Engineer: The target is toxin CcdB from Xenorhabdus: MQFIVYQYKRKESKYSLLIDVQSDIIETPGRRMVIPLIEAYHFSNKVNRHLFPIVQIEHKDYQLLTTELSSIPENVIGEKIADATQWSTSIKDALNLLFWGI

The starting antibody Fv, numbered sequentially along each chain, is: VH: QVQLVQSGAEVKKPGSSVKVSCRASGGSILEGIISWVRQAPGQGLEWMGGIAAVFGMLHYAQKFQGRVTITADASTSTAYMELSSLRSEDTAVYYCARISFKSWDSDEEYSNGLNYWGQGTLVTVSS VL: AIRMTQSPSSVSASVGDRVTITCRASQSVSSYLAWYQQKPGKAPKLLIYSASKLYSGVPSRFSGSGSGTDFTLTISSLQPEDFATYYCQQSFKAPPTFGPGTKVDIK

Predicted structure:
């Protein structure tokens, strides 16, 4: 579901959280478009915050790794952790930057 | 292997409209961003607009705003570009082209480059 | 819109020559720069993306360099199949814009 944060099931991954960014009216059976999240303290303060926006999940700041946008199988998407819809504008702005530029 | 197959050449009168189709085979149009790029005879390339159908997002170049409509139909894996109020200077080859999204089982990053192109559709606007 | 220029507009070269094509943007595009090859009657083909990354299946004689406003495409040893027109394209700021092209012809 769009702008919902999920647990990533693959423990060997360097990413533990994923945000679904696919439109809810678009069906892709068995797959979803996602962006991985990483805790923001791992990132340099020089990162472009418009391309890599920050969302707050359970009182921690996470940065969207927008350039890691990927199609993944639904079967590796785990439990719902949070609803990030309040950041939908900044997330959509980041996608527009990735796709078309500023 | 993904292939983009476009509709055939068209001859149009000034003031009319044209709708060019772009069908993805060997993959889905939802697996990337479809851009429309035109090339007038003997000239360079001009980006008109694009659609990221899986996100419900599209963007038009300001030059074509109001005359161009880009749509996609996921069930037929086909994108469309319609250009209205045609003029003689709209005579060009119209290409659809795709930037592919990465898959989770790939180490490839998002390229920002148009890595698949249709064969082109010649649209001739003459009186 | 970001204006792209290319130099030279054309070059005559022989098989085996080193060919260098430059591309300049009117403002910084960081590394969001691609190079395309186009032969007459055919669609363009992607050669280089992100300024310097070689697209899959492209021969290693092609290389790209630069960042910001100044970019270079190099063909280290020109082959018969490389006679074509080459375009740069920025994808930093909408709308994406192409350079005017550089035609590489047989000397």
């Amino acid at each position: 579901m769009q702008f919902i944060v999920y647990q990533y099931k693959r423990k060997e991954s360097k990413y533990s959280l994923l945000i679904d960014v696919q439109s809810d009216i678009i069906e892709t059976p068995g797959r979803r478009m996602v962006i991985p999240l990483i805790e923001a303290y791992h990132f340099s303060n020089k990162v472009n915050r418009h391309l890599f926006p920050i969302v707050q999940i359970e009182h921690k700041d996470y940065q969207l790794l927008t350039t890691e946008l990927s199609s993944i199988p639904e079967n590796v998407i785990g439990e719902k952790i949070a609803d990030a819809t309040q950041w939908s504008t900044s997330i959509k702005d980041a996608l527009n930057l990735l796709f078309w530029g500023i | 292997q993904v292939q983009l197959v476009q509709s055939g050449a068209e001859v149009k009168k000034p003031g009319s409209s044209v709708k060019v189709s772009c069908r993805a085979s060997g993959g889905s149009i939802l697996e990337g961003i479809i851009s429309w790029v035109r090339q007038a005879p003997g000239q360079g390339l001009e980006w008109m607009g694009g659609i990221a159908a899986v996100f419900g997002m599209l963007h038009y170049a300001q030059k074509f705003q109001g005359r161009v409509t880009i749509t996609a139909d996921a069930s037929t894996s086909t994108a469309y570009m319609e250009l209205s109020s045609l003029r003689s200077e709209d005579t060009a080859v119209y290409y659809c082209a795709r930037i592919s999204f990465k898959s989770w089982d790939s180490d490839e990053e998002y390229s920002n480059g148009l890595n698949y192109w249709g064969q082109g559709t010649l649209v001739t606007v003459s009186s | 819109a970001i204006r792209m220029t290319q130099s030279p507009s054309s070059v005559s070269a022989s098989v085996g020559d080193r060919v260098t094509i430059t591309c300049r943007a009117s403002q910084s595009v960081s590394s969001y720069l691609a190079w395309y090859q186009q032969k007459p009657g055919k669609a363009p083909k992607l050669l280089i993306y992100s300024a310097s990354k070689l697209y899959s299946g492209v021969p290693s004689r092609f290389s790209g360099s630069g960042s910001g406003t100044d970019f270079t495409l190099t063909i280290s040893s020109l082959q018969p199949e490389d006679f074509a027109t080459y375009y740069c394209q920025q994808s930093f700021k909408a709308p994406p814009t192409f350079g005017p092209g550089t035609k590489v012809d047989i000397k």

Analyst: All structures and binding outcomes here are computed by a model rather than measured.

Engineer: What does heavy A53M/F55Y/N112F with light P96S do?

Analyst: It underperforms the starting design by far in silico, with no reliable pose. Heavy F55, in CDR-H2, originally sits against the target's V21, Q22, M33, L69, L95 and F99. A hydroxyl may suit that mostly oily patch poorly, but four mutations share the result.

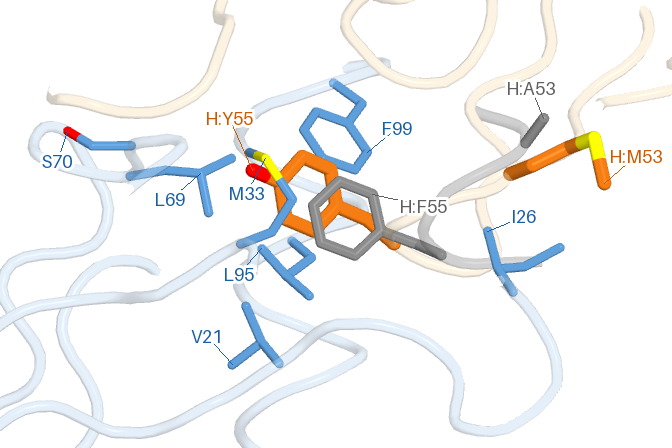
Heavy F55Y/A53M laid onto the earlier pose near target M33 and F99, with old side chains gray, new ones orange and target residues blue. Here and below, any dashes link polar atoms that lie close in one sampled model; some don't hold up in repeat predictions, and the text doesn't count them.

Engineer: And heavy I99T/S103D with light Y32A?

Analyst: This mutant strongly outperforms the start in silico and becomes the baseline. In CDR-H3, heavy S103 hydrogen-bonds to the target's R31, and aspartate turns that into a salt bridge. Heavy K102 and W104 also gain hydrogen bonds to target S70 and Y8. Neither of the other mutated positions ends up in steady contact, so the charge pair is a plausible cause, though it is not isolated.

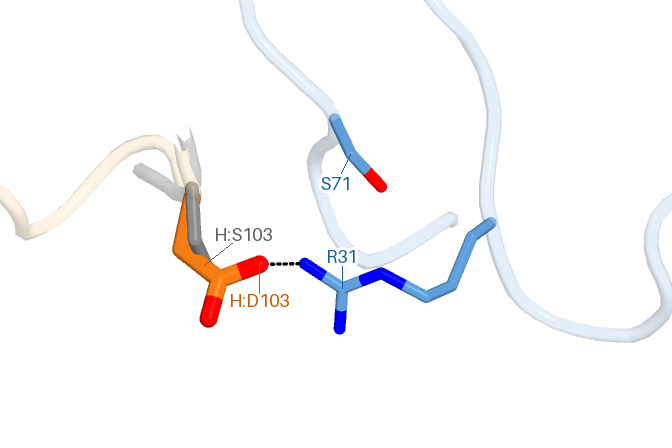
Heavy S103D beside target R31 and S71.

Engineer: How about heavy I33V/A53P/F55L/F101R?

Analyst: In silico it underperforms the baseline badly. Heavy V33 keeps its contacts, but heavy L55 loses the target's Q22, L69 and L95. Heavy F101 lies against target M33, L69 and F99, whereas arginine only grazes S71. Shrinking one aromatic and replacing the other with a charge probably leaves their shared hydrophobic patch poorly covered.

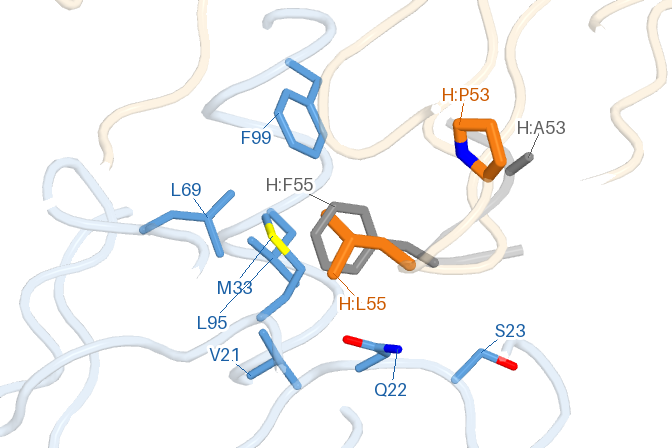
Heavy F55L/A53P with target V21, M33, L69 and F99.

Engineer: What happens with heavy G50L/F101I and light F92I?

Analyst: It underperforms severely in silico, and its placement is uncertain. Isoleucine keeps heavy 101 hydrophobic but lacks the flat ring, while leucine adds bulk at heavy 50, on the edge of the target's W100. Either could spoil the fit.

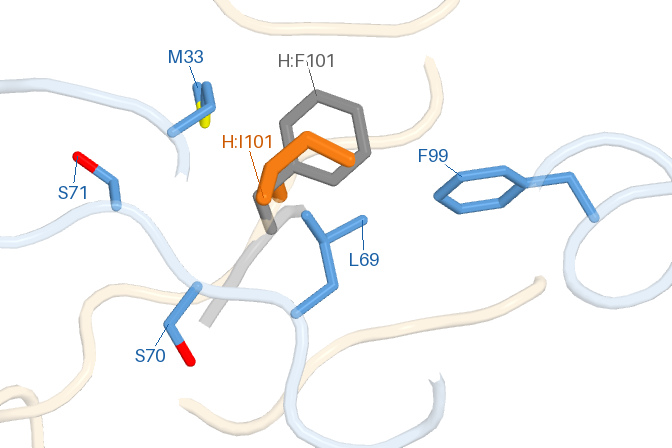
Heavy F101I near target M33, L69 and F99.

Engineer: And heavy L30I/W104Y/Y110A?

Analyst: That one underperforms in silico. Heavy W104 reaches the target's Y8, Y15, L18, V34, P36, S70 and I72; the smaller tyrosine packs against only the last two, though the backbone bond to S71 survives. Heavy A110 gives up target T67, L98 and F99, while heavy I30 keeps its partners. A new salt bridge from heavy D105 to target R31 apparently cannot make up for the lost packing.

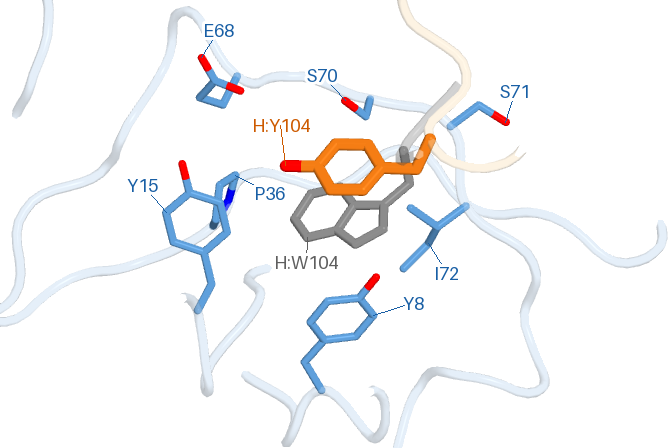
Heavy W104Y among target Y8, Y15, P36 and I72.

Engineer: What about heavy A52V with light K93Y/A94L?

Analyst: The mutant underperforms by a wide margin in silico. Heavy V52 adds contact with the target's W100 and light Y93 with its I102, but light 94, in CDR-L3, loses its backbone hydrogen bond to W100. Heavy H59 also slips off target I102. The larger side chains may crowd this end of the interface.

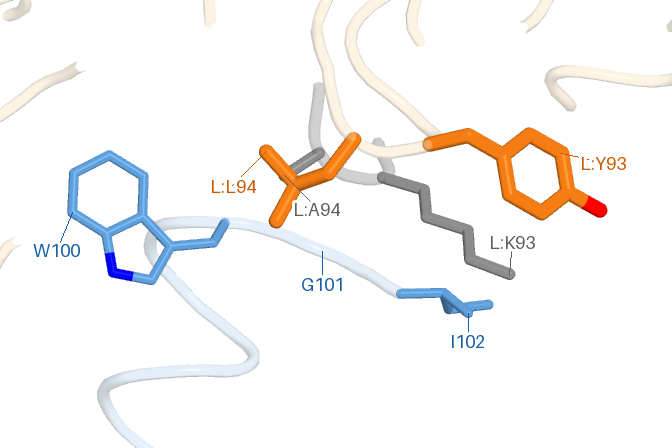
Light A94L/K93Y beside target W100, G101 and I102.

Engineer: How does heavy I51W/F101S/Y110A fare?

Analyst: It underperforms heavily in silico, leaving no trustworthy pose. Heavy F101 and Y110 both rest on the target's F99 in the baseline, and serine and alanine are probably too small to replace them. Tryptophan also adds bulk where heavy I51 only brushes target W100.

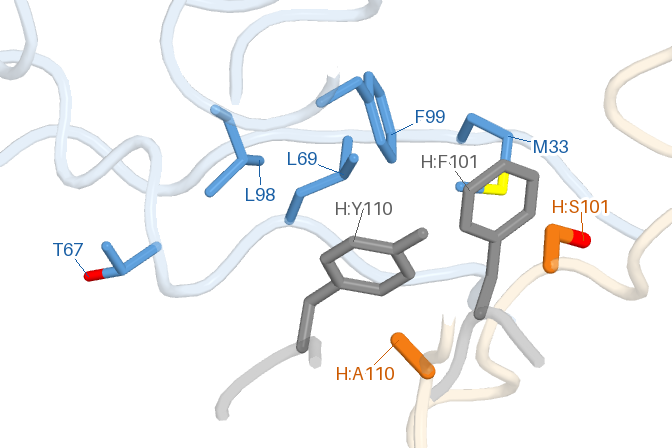
Heavy F101S/Y110A near target L69, L98 and F99.

Engineer: And heavy M57I/H59F/F101N/K102L?

Analyst: In silico it underperforms by far, and the model cannot place it confidently. All four positions are baseline contacts: heavy M57 meets the target's K92, L95 and F99, heavy H59 its W100 and I102, and heavy K102 pairs with its E68. Polar asparagine at heavy 101 looks ill suited to an oily site, but the effects cannot be separated.

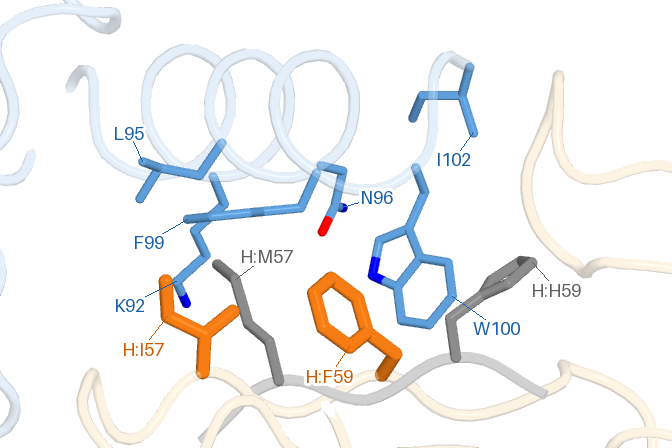
Heavy M57I/H59F near target L95, F99 and W100.

Engineer: What comes of heavy G50R/F55M/K102R with light A94P?

Analyst: It greatly underperforms in silico, with no dependable pose. Proline lacks an amide hydrogen, which could cost light 94 its backbone bond to the target's W100. Arginine at heavy 50 puts bulk and charge near that same residue, and methionine removes the ring at heavy 55.

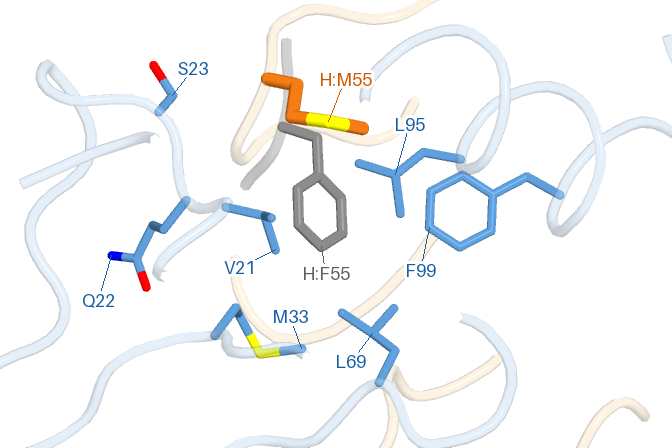
Heavy F55M laid onto the earlier pose near target V21, M33 and L95.

Engineer: And heavy K102A/D105E/N112R with light P96F?

Analyst: This mutant outperforms the baseline in silico and replaces it. Heavy A102 gives up the salt bridge to the target's E68 but has backbone bonds to S70 and S71. Heavy 105, previously without steady contact, now forms a salt bridge with target R10 and touches P73, plausibly because glutamate is longer. Light F96 newly packs against target W100, and heavy R112 retains the bond to the target's L98 backbone. These gains seem to outweigh the losses, which include heavy W104's bonds to target Y8 and S71.

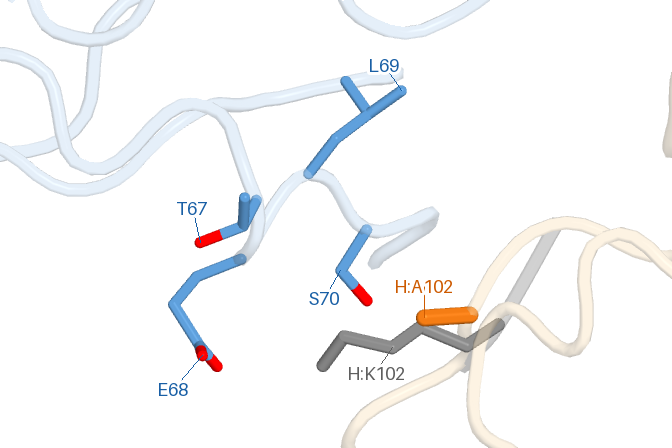
Heavy K102A beside target E68, L69 and S70.

Engineer: What about heavy G56L/M57R/F101L with light F96Y?

Analyst: Against the new baseline it underperforms sharply in silico, and no clear pose emerges. Arginine at heavy 57 would bring positive charge near the target's K92 and replace hydrophobic packing on L95 and F99. Heavy 101 loses its ring too, so the cause remains open.

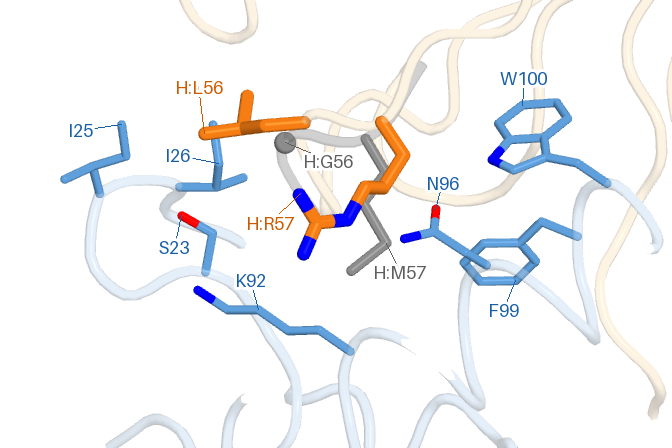
Heavy M57R/G56L laid onto the earlier pose near target K92 and F99.

Engineer: How does heavy L58V/A102T/Y110R with light K93N do?

Analyst: It underperforms in silico. Heavy T102 preserves alanine's contacts, and light N93 trades packing on the target's I102 for a bond to the G101 backbone. Heavy R110 no longer touches target L98, and heavy R112 loses its bond there, so a looser hold on that helix may be responsible.

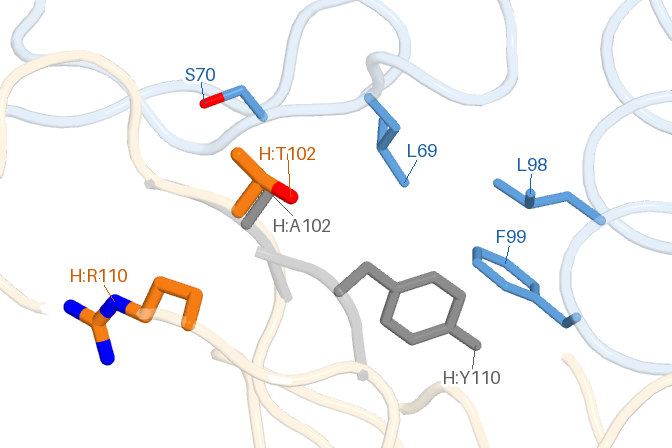
Heavy A102T/Y110R near target S70, L98 and F99.

Engineer: And heavy L58T with light V29I/S91T?

Analyst: The mutant underperforms in silico, which contacts at the mutated positions don't explain: heavy 58 just skims the target's W100 either way, and the light positions have no steady contact. The effect may be indirect. Heavy D103 loses its salt bridge to target R31 and heavy A102 its backbone bond to S71, although heavy Y110 and R112 gain backbone partners.

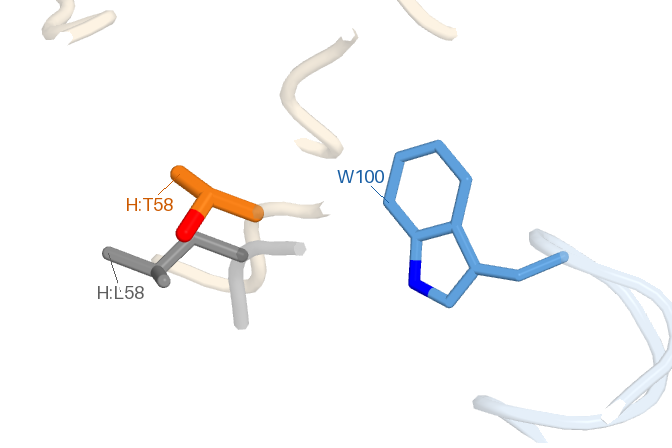
Heavy L58T beside target W100.

Engineer: What does heavy A52L/F101M with light F92Y give?

Analyst: A mutant that underperforms by far in silico. Heavy M101 retains the target's M33 and F99 but misses L69. Heavy L52 still touches target F99, while heavy M57 shifts from target K92 and F99 to N96 and W100. Hydrophobicity alone seems insufficient here, with shape also mattering.

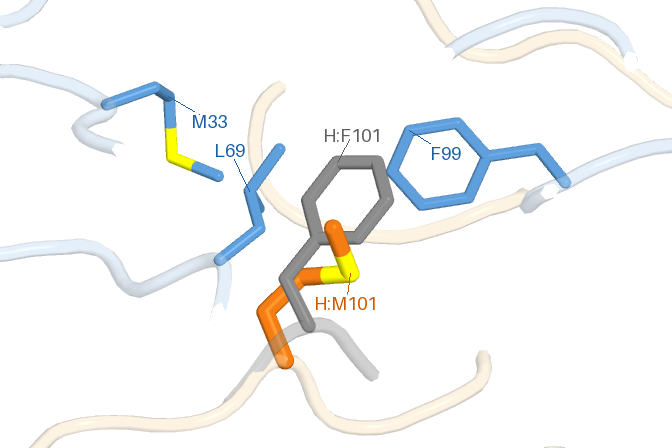
Heavy F101M against target M33, L69 and F99.

Engineer: And heavy L30A/I51T/F55D with light F92Y?

Analyst: In silico it underperforms drastically, without a credible pose. Aspartate at heavy 55 would bury a charge in the hydrophobic patch, which is usually costly. Alanine at heavy 30, in CDR-H1, also shortens the side chain that meets the target's I26 and T28.

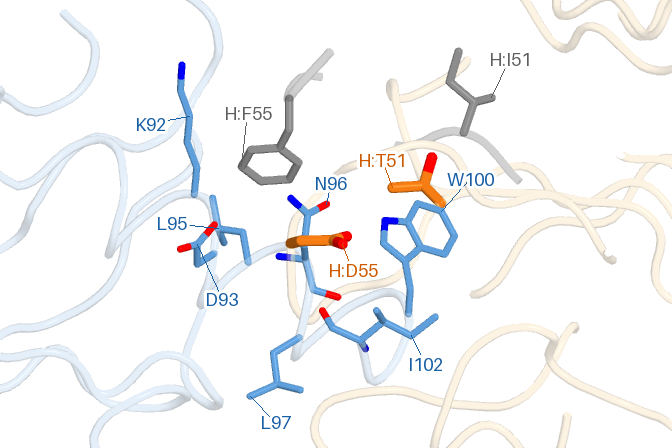
Heavy F55D/I51T laid onto the earlier pose, with target K92, L95 and W100.

Engineer: How about heavy L30F/Y110I with light A94H?

Analyst: It underperforms the baseline in silico. Heavy F30 and light H94 keep their predecessors' contacts, but heavy I110 leaves the target's L98, heavy R112 loses its bond there, and light K93 comes off target I102. As with alanine and arginine, isoleucine at heavy 110 makes no steady contact, suggesting that tyrosine's ring is useful.

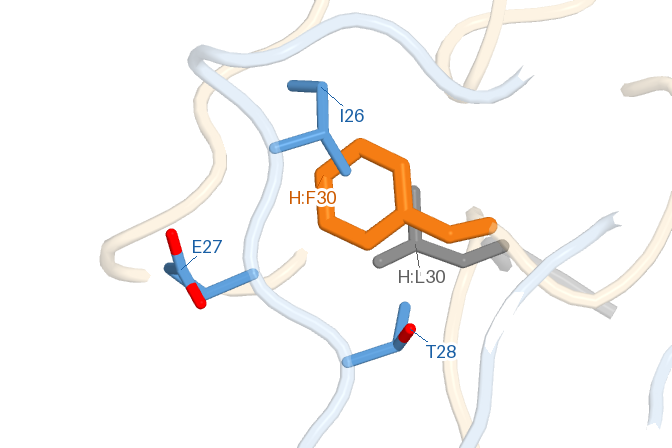
Heavy L30F beside target I26, E27 and T28.

Engineer: What happens with heavy I33L/F101L/A102Y/D103Y?

Analyst: It underperforms by a large margin in silico and docks differently. Heavy L33 moves from the target's F99 and W100 to Y41 and F43. Heavy 102 loses its backbone bonds, and heavy Y103 touches target L65 instead of pairing with R31. Changing three consecutive CDR-H3 anchors probably undoes the original arrangement.

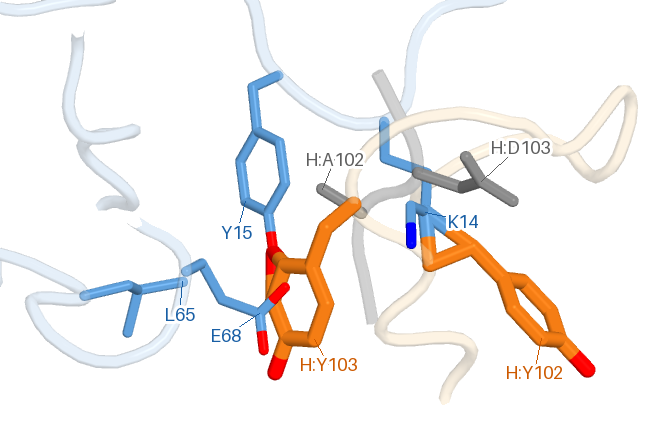
Heavy A102Y/D103Y near target Y15, L65 and E68, with the old binder laid onto the new pose.

Engineer: And heavy G50D/A53D/V54P/F55Y?

Analyst: This mutant underperforms severely in silico, and its pose is unresolved. Heavy V54 normally shares a backbone hydrogen bond with the target's S23, which proline could disrupt. The aspartates add charge near target W100 and I26, and heavy 55 again carries a hydroxyl.

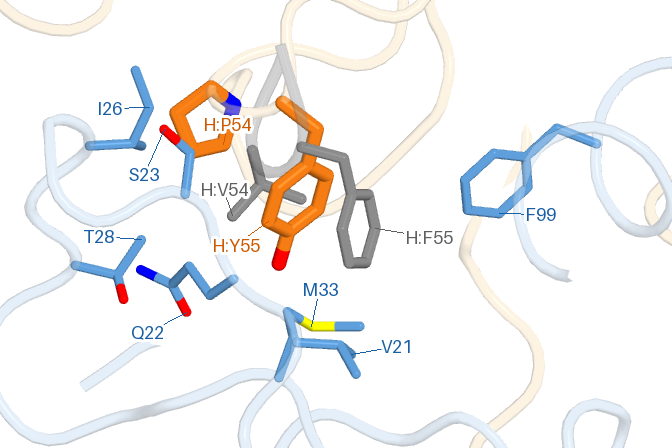
Heavy F55Y/V54P laid onto the earlier pose near target Q22, S23 and M33.

Engineer: Which design comes out best overall?

Analyst: Heavy I99T/K102A/S103D/D105E/N112R with light Y32A/P96F, which far outperforms the start in silico and has a confidently predicted interface: VH: QVQLVQSGAEVKKPGSSVKVSCRASGGSILEGIISWVRQAPGQGLEWMGGIAAVFGMLHYAQKFQGRVTITADASTSTAYMELSSLRSEDTAVYYCARTSFADWESDEEYSRGLNYWGQGTLVTVSS VL: AIRMTQSPSSVSASVGDRVTITCRASQSVSSALAWYQQKPGKAPKLLIYSASKLYSGVPSRFSGSGSGTDFTLTISSLQPEDFATYYCQQSFKAPFTFGPGTKVDIK

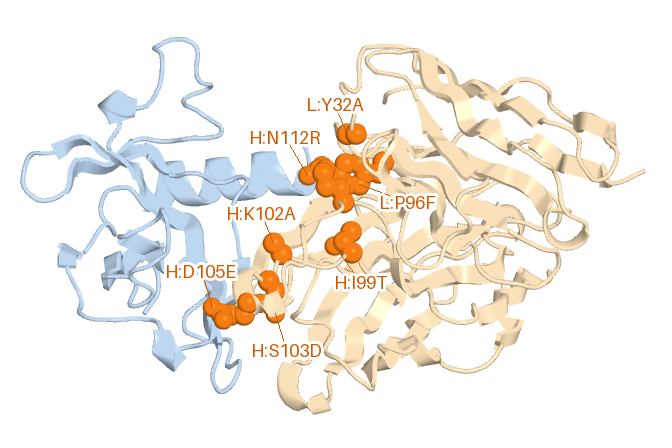
The final complex, target pale blue and binder pale orange, with side chains that differ from the start as orange spheres.

Engineer: What does this target want from a binder?

Analyst: The predictions favor phenylalanines at heavy 55 and 101 over the target's M33, L69 and F99, supported by hydrophobic heavy I33 and M57. They favor tryptophan at heavy 104 near target Y15 and I72, tyrosine at heavy 110 against L98, and acidic heavy 103 and 105 facing R31 and R10. The target's W100 is best served by light F96 alongside small heavy G50, heavy A52 and light A94. Heavy 102 can be small, keeping its backbone bonds to target S70 and S71.

They disfavor replacing those aromatics, putting charge in the hydrophobic patch, crowding target W100, and placing proline at heavy 54 or light 94, whose backbones bond to the target. Since every mutant combines several mutations, these preferences are inferences from the overall pattern.